Nanobody mutants against a Streptomycetaceae anti-sigma factor antagonist

Target, the anti-sigma factor antagonist (possibly one domain of it): MAPLAVEVRRTPSNAAVCTLSGDLDIETLEPAREALDHLLAQRPPALVVDLGRVDFCDSSGLNLLLQTRMAAAEADLPFHLAALSGPVRHLLELTGAKAVFTIHDTVDAALPADR

Starting nanobody, numbered sequentially along its chain: QVQLQESGGGLVAAGGSLRLSCAASGNILSILSVGWYRQAPGKERELVASITSGGSTRYADSVKGRFTISRDNAKNTVYLAMASLKPEDTAVYYCAARVWNTVSPPYDISVLDTYWGQGTQVTVSS

Here is the predicted structure of the unmutated complex.
């Protein structure tokens, strides 16, 4: 059972960056859900999920990302994915879900006010 | 550090009720959420219910309508009220706290850690 590490930082413009490390799957995702729900409730100018350290992602992990996108859209909150690891990129491509997300090569490219 | 102390487990007949308590001490202001998990022999640990610092609750489908999670902020204690208990609710019940730990300025990075209690046995006889 590989734990999932969740880190959050707030940028100078107060955007929220949530970095996930490890496995994002049915057994490990609950800390990520709690963090993302918490961040959505704070209504930052943008929410960015850094997926560069995600070693594995299953359909439950993808569903969490989709649910977070839907909640962000309902709140008029910009929601971005960044730095996709190979496993995450592959899953998004296989499922066709890549088209529904705003995806950036790096976290810095996803940040709104800094550009 | 957060310390969690569970209590309230025991043996109860099917259809009966129990109330579990999870008392938190230490750095409690950093707690994002407290949850109850359970693990039956030979099974994986599963979420039963959780409550956030803002009061939002979440339940496993198998316990909705029968279990209620609540918080007493004055006592820093989270409760799981279990009613209409079934033999399949038999498990060790664990309290877990999700805690934001700020690692350093100037980066303003927070890490979400999980602290577990020792567990309390709930046994529901048929």
């Amino acid at each position: 059972m590989a734990p999932l590490a969740v880190e959050v930082r707030r940028t100078p413009s107060n955007a929220a960056v949530c970095t996930l490390s490890g496995d994002l799957d049915i057994e490990t995702l609950e800390p990520a859900r709690e963090a993302l729900d918490h961040l959505l409730a704070q209504r930052p100018p943008a929410l960015v999920v850094d997926l560069g350290r995600v070693d594995f992602c299953d359909s439950s992990g993808l569903n969490l990302l989709l649910q977070t996108r839907m909640a962000a859209a309902e709140a008029d909150l910009p929601f971005h994915l960044a730095a996709l690891s190979g496993p995450v990129r592959h899953l998004l491509e296989l499922t066709g879900a890549k088209a529904v997300f705003t995806i950036h090569d790096t976290v810095d490219a996803a940040l709104p006010a800094d550009r | 550090q957060v310390q969690l102390q569970e209590s309230g487990g025991g043996l109860v007949a099917a259809g009966g009720s129990l109330r579990l308590s999870c008392a938190a001490s230490g750095n409690i202001l950093s707690i994002l959420s407290v949850g109850w998990y359970r693990q039956a022999p030979g099974k994986e640990r599963e979420l039963v219910a959780s409550i956030t610092s803002g009061g939002s609750t979440r339940y496993a489908d198998s316990v909705k309508g029968r279990f209620t999670i609540s918080r007493d902020n004055a006592k820093n204690t989270v409760y799981l009220a279990m009613a209409s208990l079934k033999p399949e609710d038999t498990a060790v019940y664990y309290c877990a706290a999700r805690v934001w730990n700020t690692v350093s300025p100037p980066y303003d990075i927070s890490v979400l850690d999980t602290y577990w209690g020792q567990g309390t046995q709930v046994t529901v006889s048929s």

Every structure and binding effect here is a computer prediction rather than a measurement.

1. The nanobody's Leu32, in CDR1, rests against Glu34 and His38 on a target helix. What does p.Leu32Met do? Result: The mutant is predicted to bind about as tightly as the starting nanobody, which remains the parent sequence. Methionine reaches the same residues, suggesting that either flexible hydrophobic side chain can cover this patch.

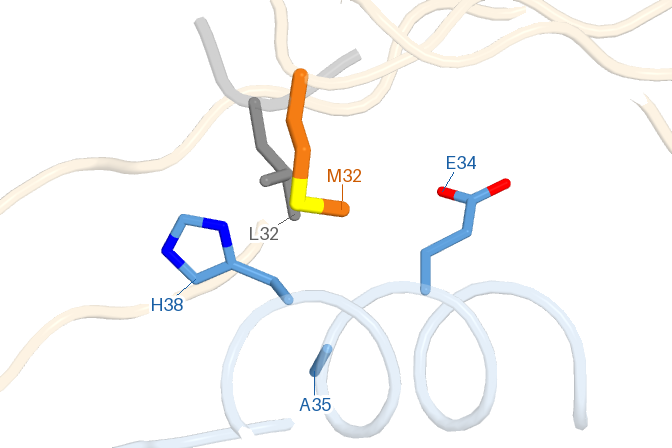
The p.Leu32Met change beside target Glu34, Ala35 and His38, with the old side chain gray, the new one orange and target residues blue. Dashes in these pictures mark polar contacts in a single prediction; the text goes by what most predictions agree on, which may be fewer bonds.

2. Asn101 in CDR3 has no lasting contact with the target. Does p.Asn101Arg matter? Result: Tighter binding is predicted, and this mutant becomes the parent sequence. Arginine makes no lasting contact either, so the contacts do not explain the gain.

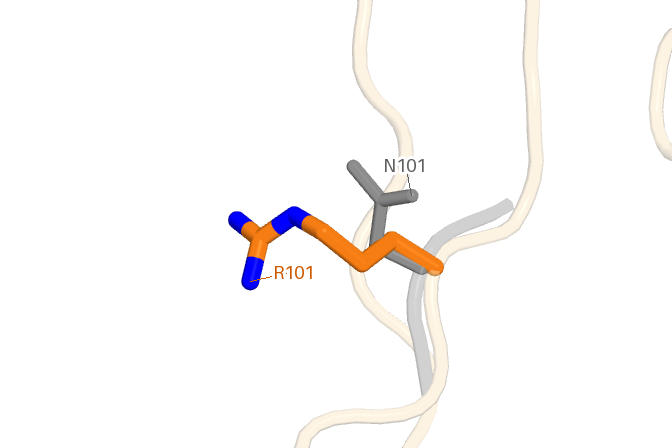
The p.Asn101Arg change, with no target residue near enough to draw.

3. Arg98 in CDR3 lies against target Pro31 and forms a salt bridge with target Glu34. How does p.Arg98Leu fare? Result: It is predicted to bind far more weakly and is discarded. The complex cannot be modelled reliably. Leucine is shorter and uncharged, so the likely cost is the loss of Glu34's charged partner.

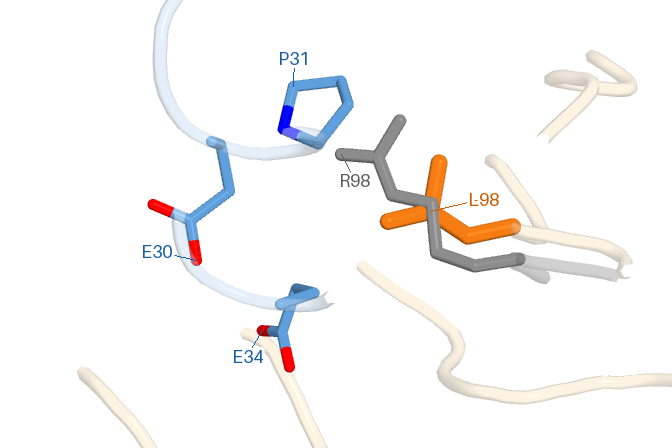
The p.Arg98Leu change with target Glu30, Pro31 and Glu34.

4. In the parent sequence, Arg58 of CDR2 presses against the target's Arg33, bringing like charges together. What follows from p.Arg58Leu? Result: This mutant is predicted to bind more tightly and becomes the parent sequence, retaining Arg101. Leucine only grazes target Glu30 and Arg33. Elsewhere, Trp100 loses a hydrogen bond to target His38, and Ile109 loses contact with target Glu7. Relief of charge repulsion may outweigh those losses in this setting.

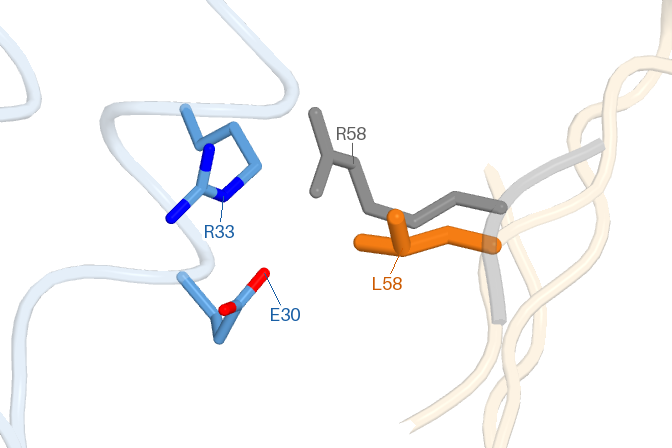
The p.Arg58Leu change with target Glu30 and Arg33.

5. Asp108 in CDR3 brushes Val8, Arg9 and Arg10 on a target strand. What happens when p.Asp108Asn removes its charge? Result: Predicted binding is essentially unchanged, and the parent sequence stays. Asparagine still brushes Val8 and Arg9. The negative charge apparently contributes little here, despite the nearby arginines.

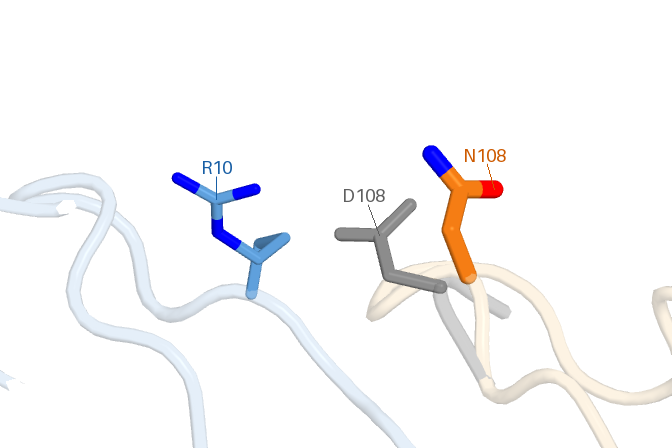
The p.Asp108Asn change with target Arg10.

6. The nanobody's Leu58 grazes target Glu30 and Arg33, Ile109 leans on target Arg9, and Ser110 hydrogen-bonds to target Val8, backbone to backbone. What is the effect of p.Leu58Ile + p.Ile109Tyr + p.Ser110Thr? Result: The combination is predicted to bind much more weakly and is dropped. Its position on the target is uncertain, and no one change can be blamed.

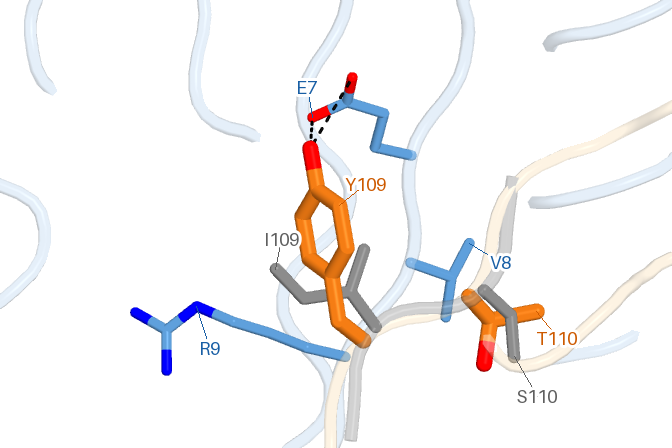
The p.Ser110Thr and p.Ile109Tyr changes with target Glu7, Val8 and Arg9.

7. Ser110 in CDR3 meets target Val8 through a main-chain hydrogen bond. How does p.Ser110Tyr alone behave? Result: Far weaker binding is predicted, so serine stays. No dependable model of the complex emerges. Tyrosine offers the same backbone groups, so the earlier contact does not explain the loss. The ring may be hard to accommodate in this particular parent sequence.

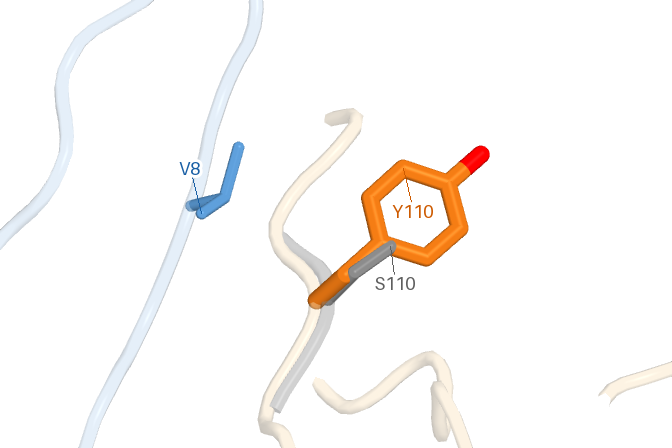
The p.Ser110Tyr change with target Val8.

8. The nanobody's Ser33, in CDR1, hydrogen-bonds to target Glu34. What comes of p.Ser33Asn? Result: The mutant is predicted to bind much more weakly, has no trustworthy placement, and is set aside. Asparagine can also donate a hydrogen bond, but its larger amide probably fails to match the spacing of serine's small hydroxyl.

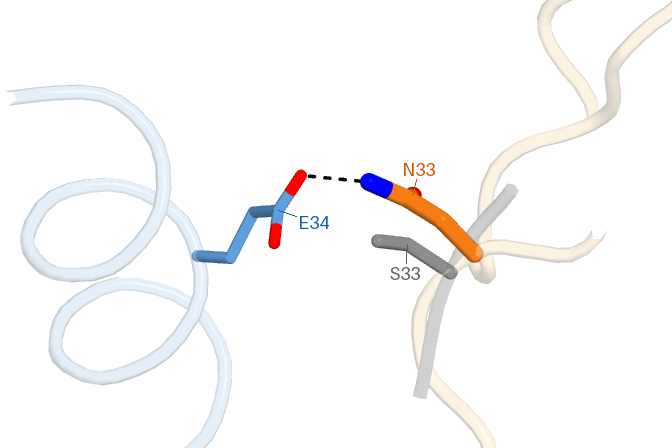
The p.Ser33Asn change with target Glu34.

9. On the nanobody, Leu32 covers target Glu34 and His38, while Arg98 touches target Pro31 and pairs with Glu34. Leu112 in CDR3 lies against target Val6 and Pro31, with a backbone hydrogen bond to Val6. What does p.Leu32Phe + p.Arg98Gln + p.Leu112Ile do? Result: Predicted binding weakens sharply, and the parent sequence is kept. The binding geometry is unresolved. Losing the salt bridge could suffice, as mutant 3 suggests, but the other changes may contribute.

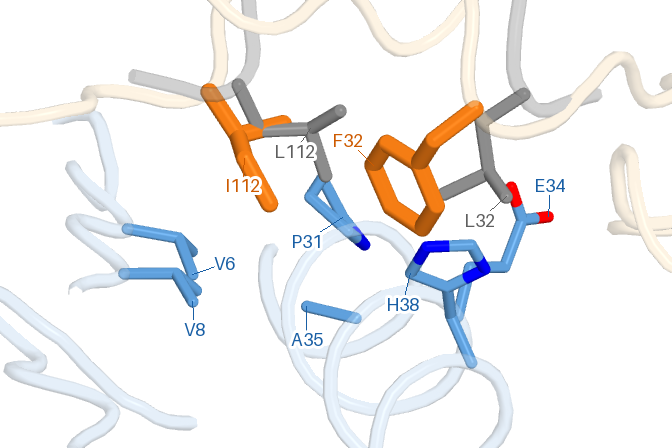
The p.Leu112Ile and p.Leu32Phe changes with target Val6, Val8, Pro31, Glu34, Ala35 and His38.

10. Arg98 gives the nanobody both a contact with target Pro31 and a salt bridge to target Glu34. How does an aromatic replacement, p.Arg98Trp, compare? Result: It is predicted to bind far more weakly and is not retained. No reliable complex is found. Tryptophan can stack against proline in principle, but bulk seems no substitute for positive charge here.

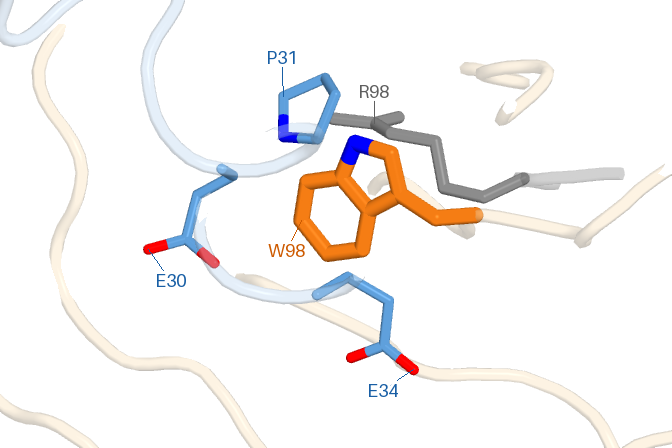
The p.Arg98Trp change with target Glu30, Pro31 and Glu34.

11. Within CDR3, Arg98 engages target Pro31 and Glu34, Ile109 rests on target Arg9, and Asp113 has no persistent target contact. What about p.Arg98Tyr + p.Ile109Thr + p.Asp113Tyr? Result: Much weaker binding is predicted, and none of these changes is kept. The mutant cannot be placed with confidence. Removal of Arg98 is again a plausible cause, though this combination does not isolate it.

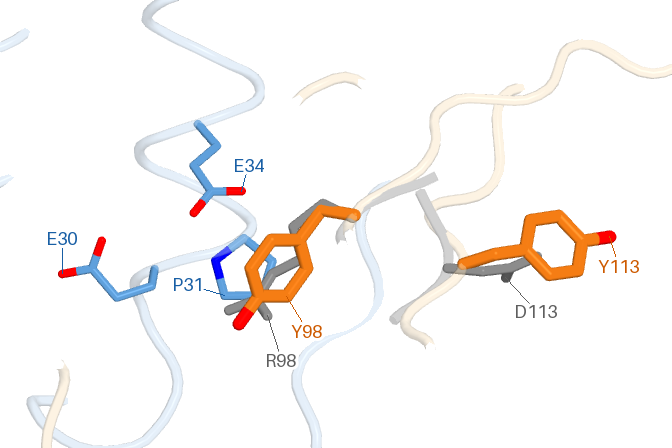
The p.Arg98Tyr and p.Asp113Tyr changes, overlaid on the earlier design's pose, with target Glu30, Pro31 and Glu34.

12. The nanobody's Ile109 sits against target Arg9. Does p.Ile109Met make a difference? Result: The two are predicted to bind about equally, so isoleucine stays. Methionine preserves the contact, probably because either side chain can lie along the hydrocarbon part of arginine.

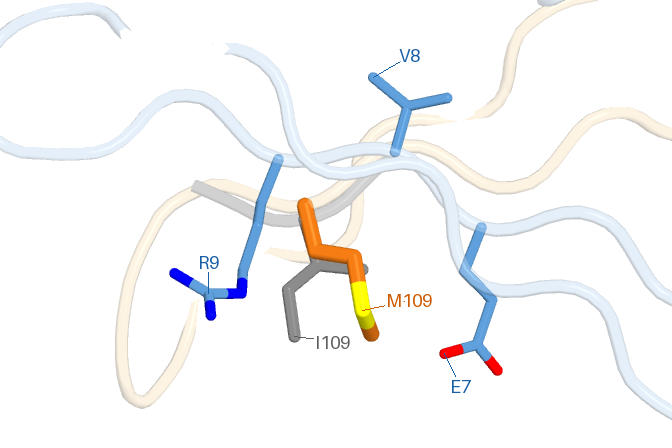
The p.Ile109Met change with target Glu7, Val8 and Arg9.

13. The backbone of the nanobody's Ser110 pairs with that of target Val8. What is expected of p.Ser110Ile? Result: This mutant is predicted to bind far more weakly and is dropped. Its docking is uncertain, so the cause is too. A side chain that branches next to the backbone may crowd the pairing, which would also fit threonine in mutant 6.

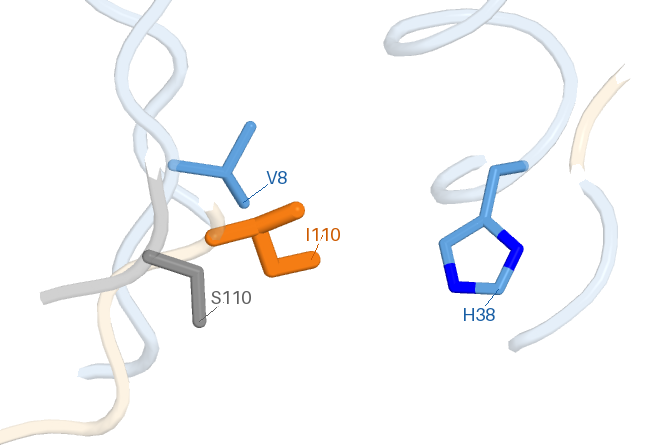
The p.Ser110Ile change with target Val8 and His38.

14. The nanobody's Ser33 hydrogen-bonds to target Glu34, Leu58 skims target Glu30 and Arg33, and Ile109 contacts target Arg9. What happens with p.Ser33Tyr + p.Leu58Tyr + p.Ile109Tyr? Result: Binding is predicted to be much weaker, leaving the parent sequence in place. No convincing arrangement is obtained. Enlarging Ser33 is a suspect, given mutant 8, but any of the rings could interfere.

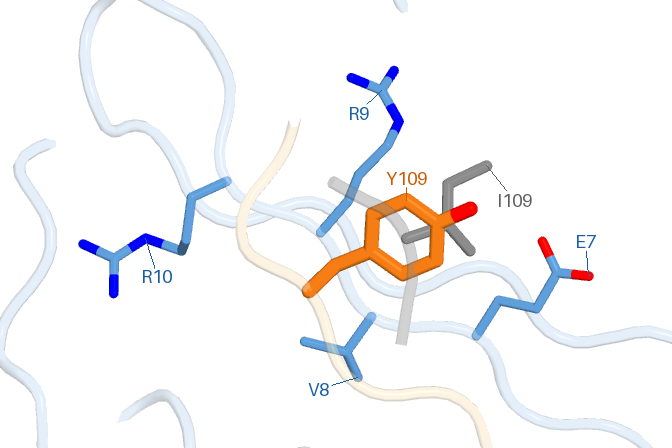
The p.Ile109Tyr change with target Glu7, Val8, Arg9 and Arg10.

15. The nanobody's Leu58 lightly touches target Glu30 and Arg33, Pro106 in CDR3 has no stable target contact, and Ser110 bonds to the backbone of target Val8. How does p.Leu58Arg + p.Pro106Glu + p.Ser110Tyr fare? Result: It is predicted to bind far more tightly and becomes the parent sequence. The restored Arg58 forms a salt bridge with target Glu30, while again lying against the like-charged Arg33. Glu106 makes no stable contact, and Tyr110 keeps the backbone bond to Val8. Asp108 now rests against target Arg10 and hydrogen-bonds to it backbone to backbone. Ile109 regains target Glu7, although Leu112 loses its side-chain contact with target Val6. Longer strand pairing and the salt bridge may explain the gain, but no single change earns the credit. Tyr110 alone and Arg58 each compared unfavorably before, so their effects appear to depend on the surrounding sequence.

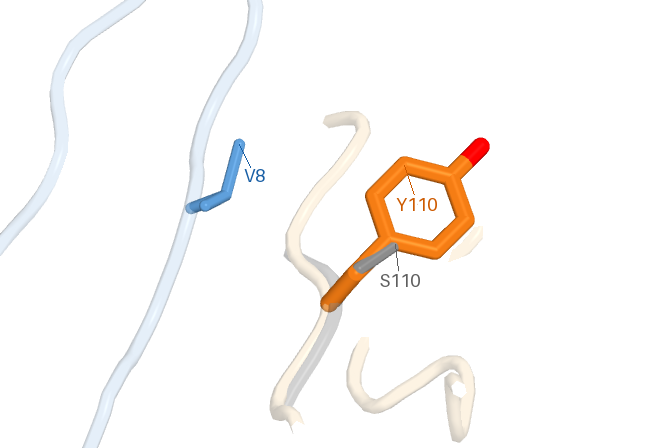
The p.Ser110Tyr change with target Val8.

16. Thr102 in CDR3 makes no sustained contact with the target. What does p.Thr102Pro do? Result: Predicted binding stays about the same, and threonine is kept. Proline makes no sustained contact either, and the loop seems to tolerate its rigidity.

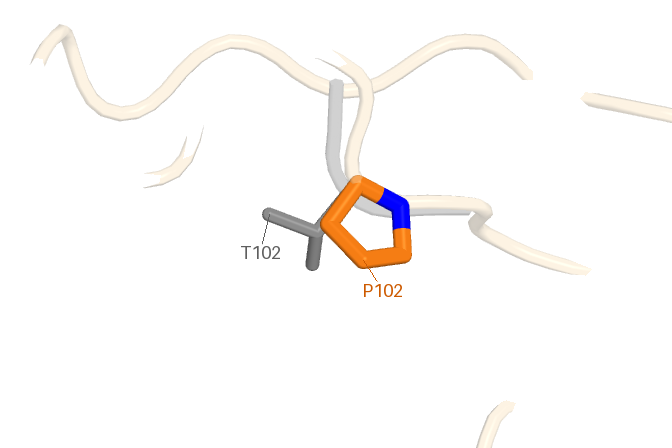
The p.Thr102Pro change, with no target residue near enough to draw.

The best design is mutant 15, which differs from the start by p.Asn101Arg + p.Pro106Glu + p.Ser110Tyr. It is predicted to bind far more tightly than the start, with a confidently modelled interface.

Final sequence: QVQLQESGGGLVAAGGSLRLSCAASGNILSILSVGWYRQAPGKERELVASITSGGSTRYADSVKGRFTISRDNAKNTVYLAMASLKPEDTAVYYCAARVWRTVSPEYDIYVLDTYWGQGTQVTVSS

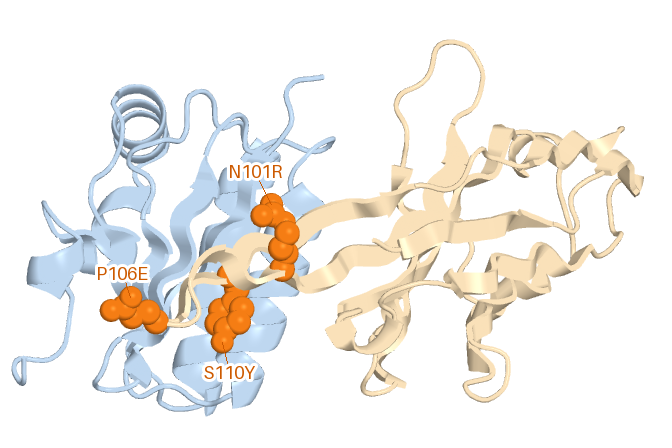
The whole final complex, with the target pale blue, the nanobody pale orange and side chains that differ from the start as orange spheres.

The predictions favor a binder that grips both a helix and a strand of this target. At the helix, target Glu34 is best served by a positively charged Arg98 and a small, hydrogen-bonding Ser33. Leucine or methionine at 32 covers target Glu34 and His38, and Trp100, never varied, spans target Val8, Ala35 and His38. Arginine at 58 appears most useful when it pairs with target Glu30, offsetting repulsion from target Arg33.

At the strand, the predictions favor a CDR3 whose backbone at 108, 110 and 112 pairs with target Arg10, Val8 and Val6, respectively. Hydrophobic side chains support this pairing: isoleucine or methionine at 109 against target Arg9, Val111 against target Glu7, and Leu112 against target Pro31. Arg101 is also favored, without a direct contact to explain it.

The predictions argue against uncharged residues at 98, larger ones at 33, and isoleucine or possibly threonine at 110. Tyrosine at 110 is favored only in the company of Arg58 and Glu106, so those changes are best carried together.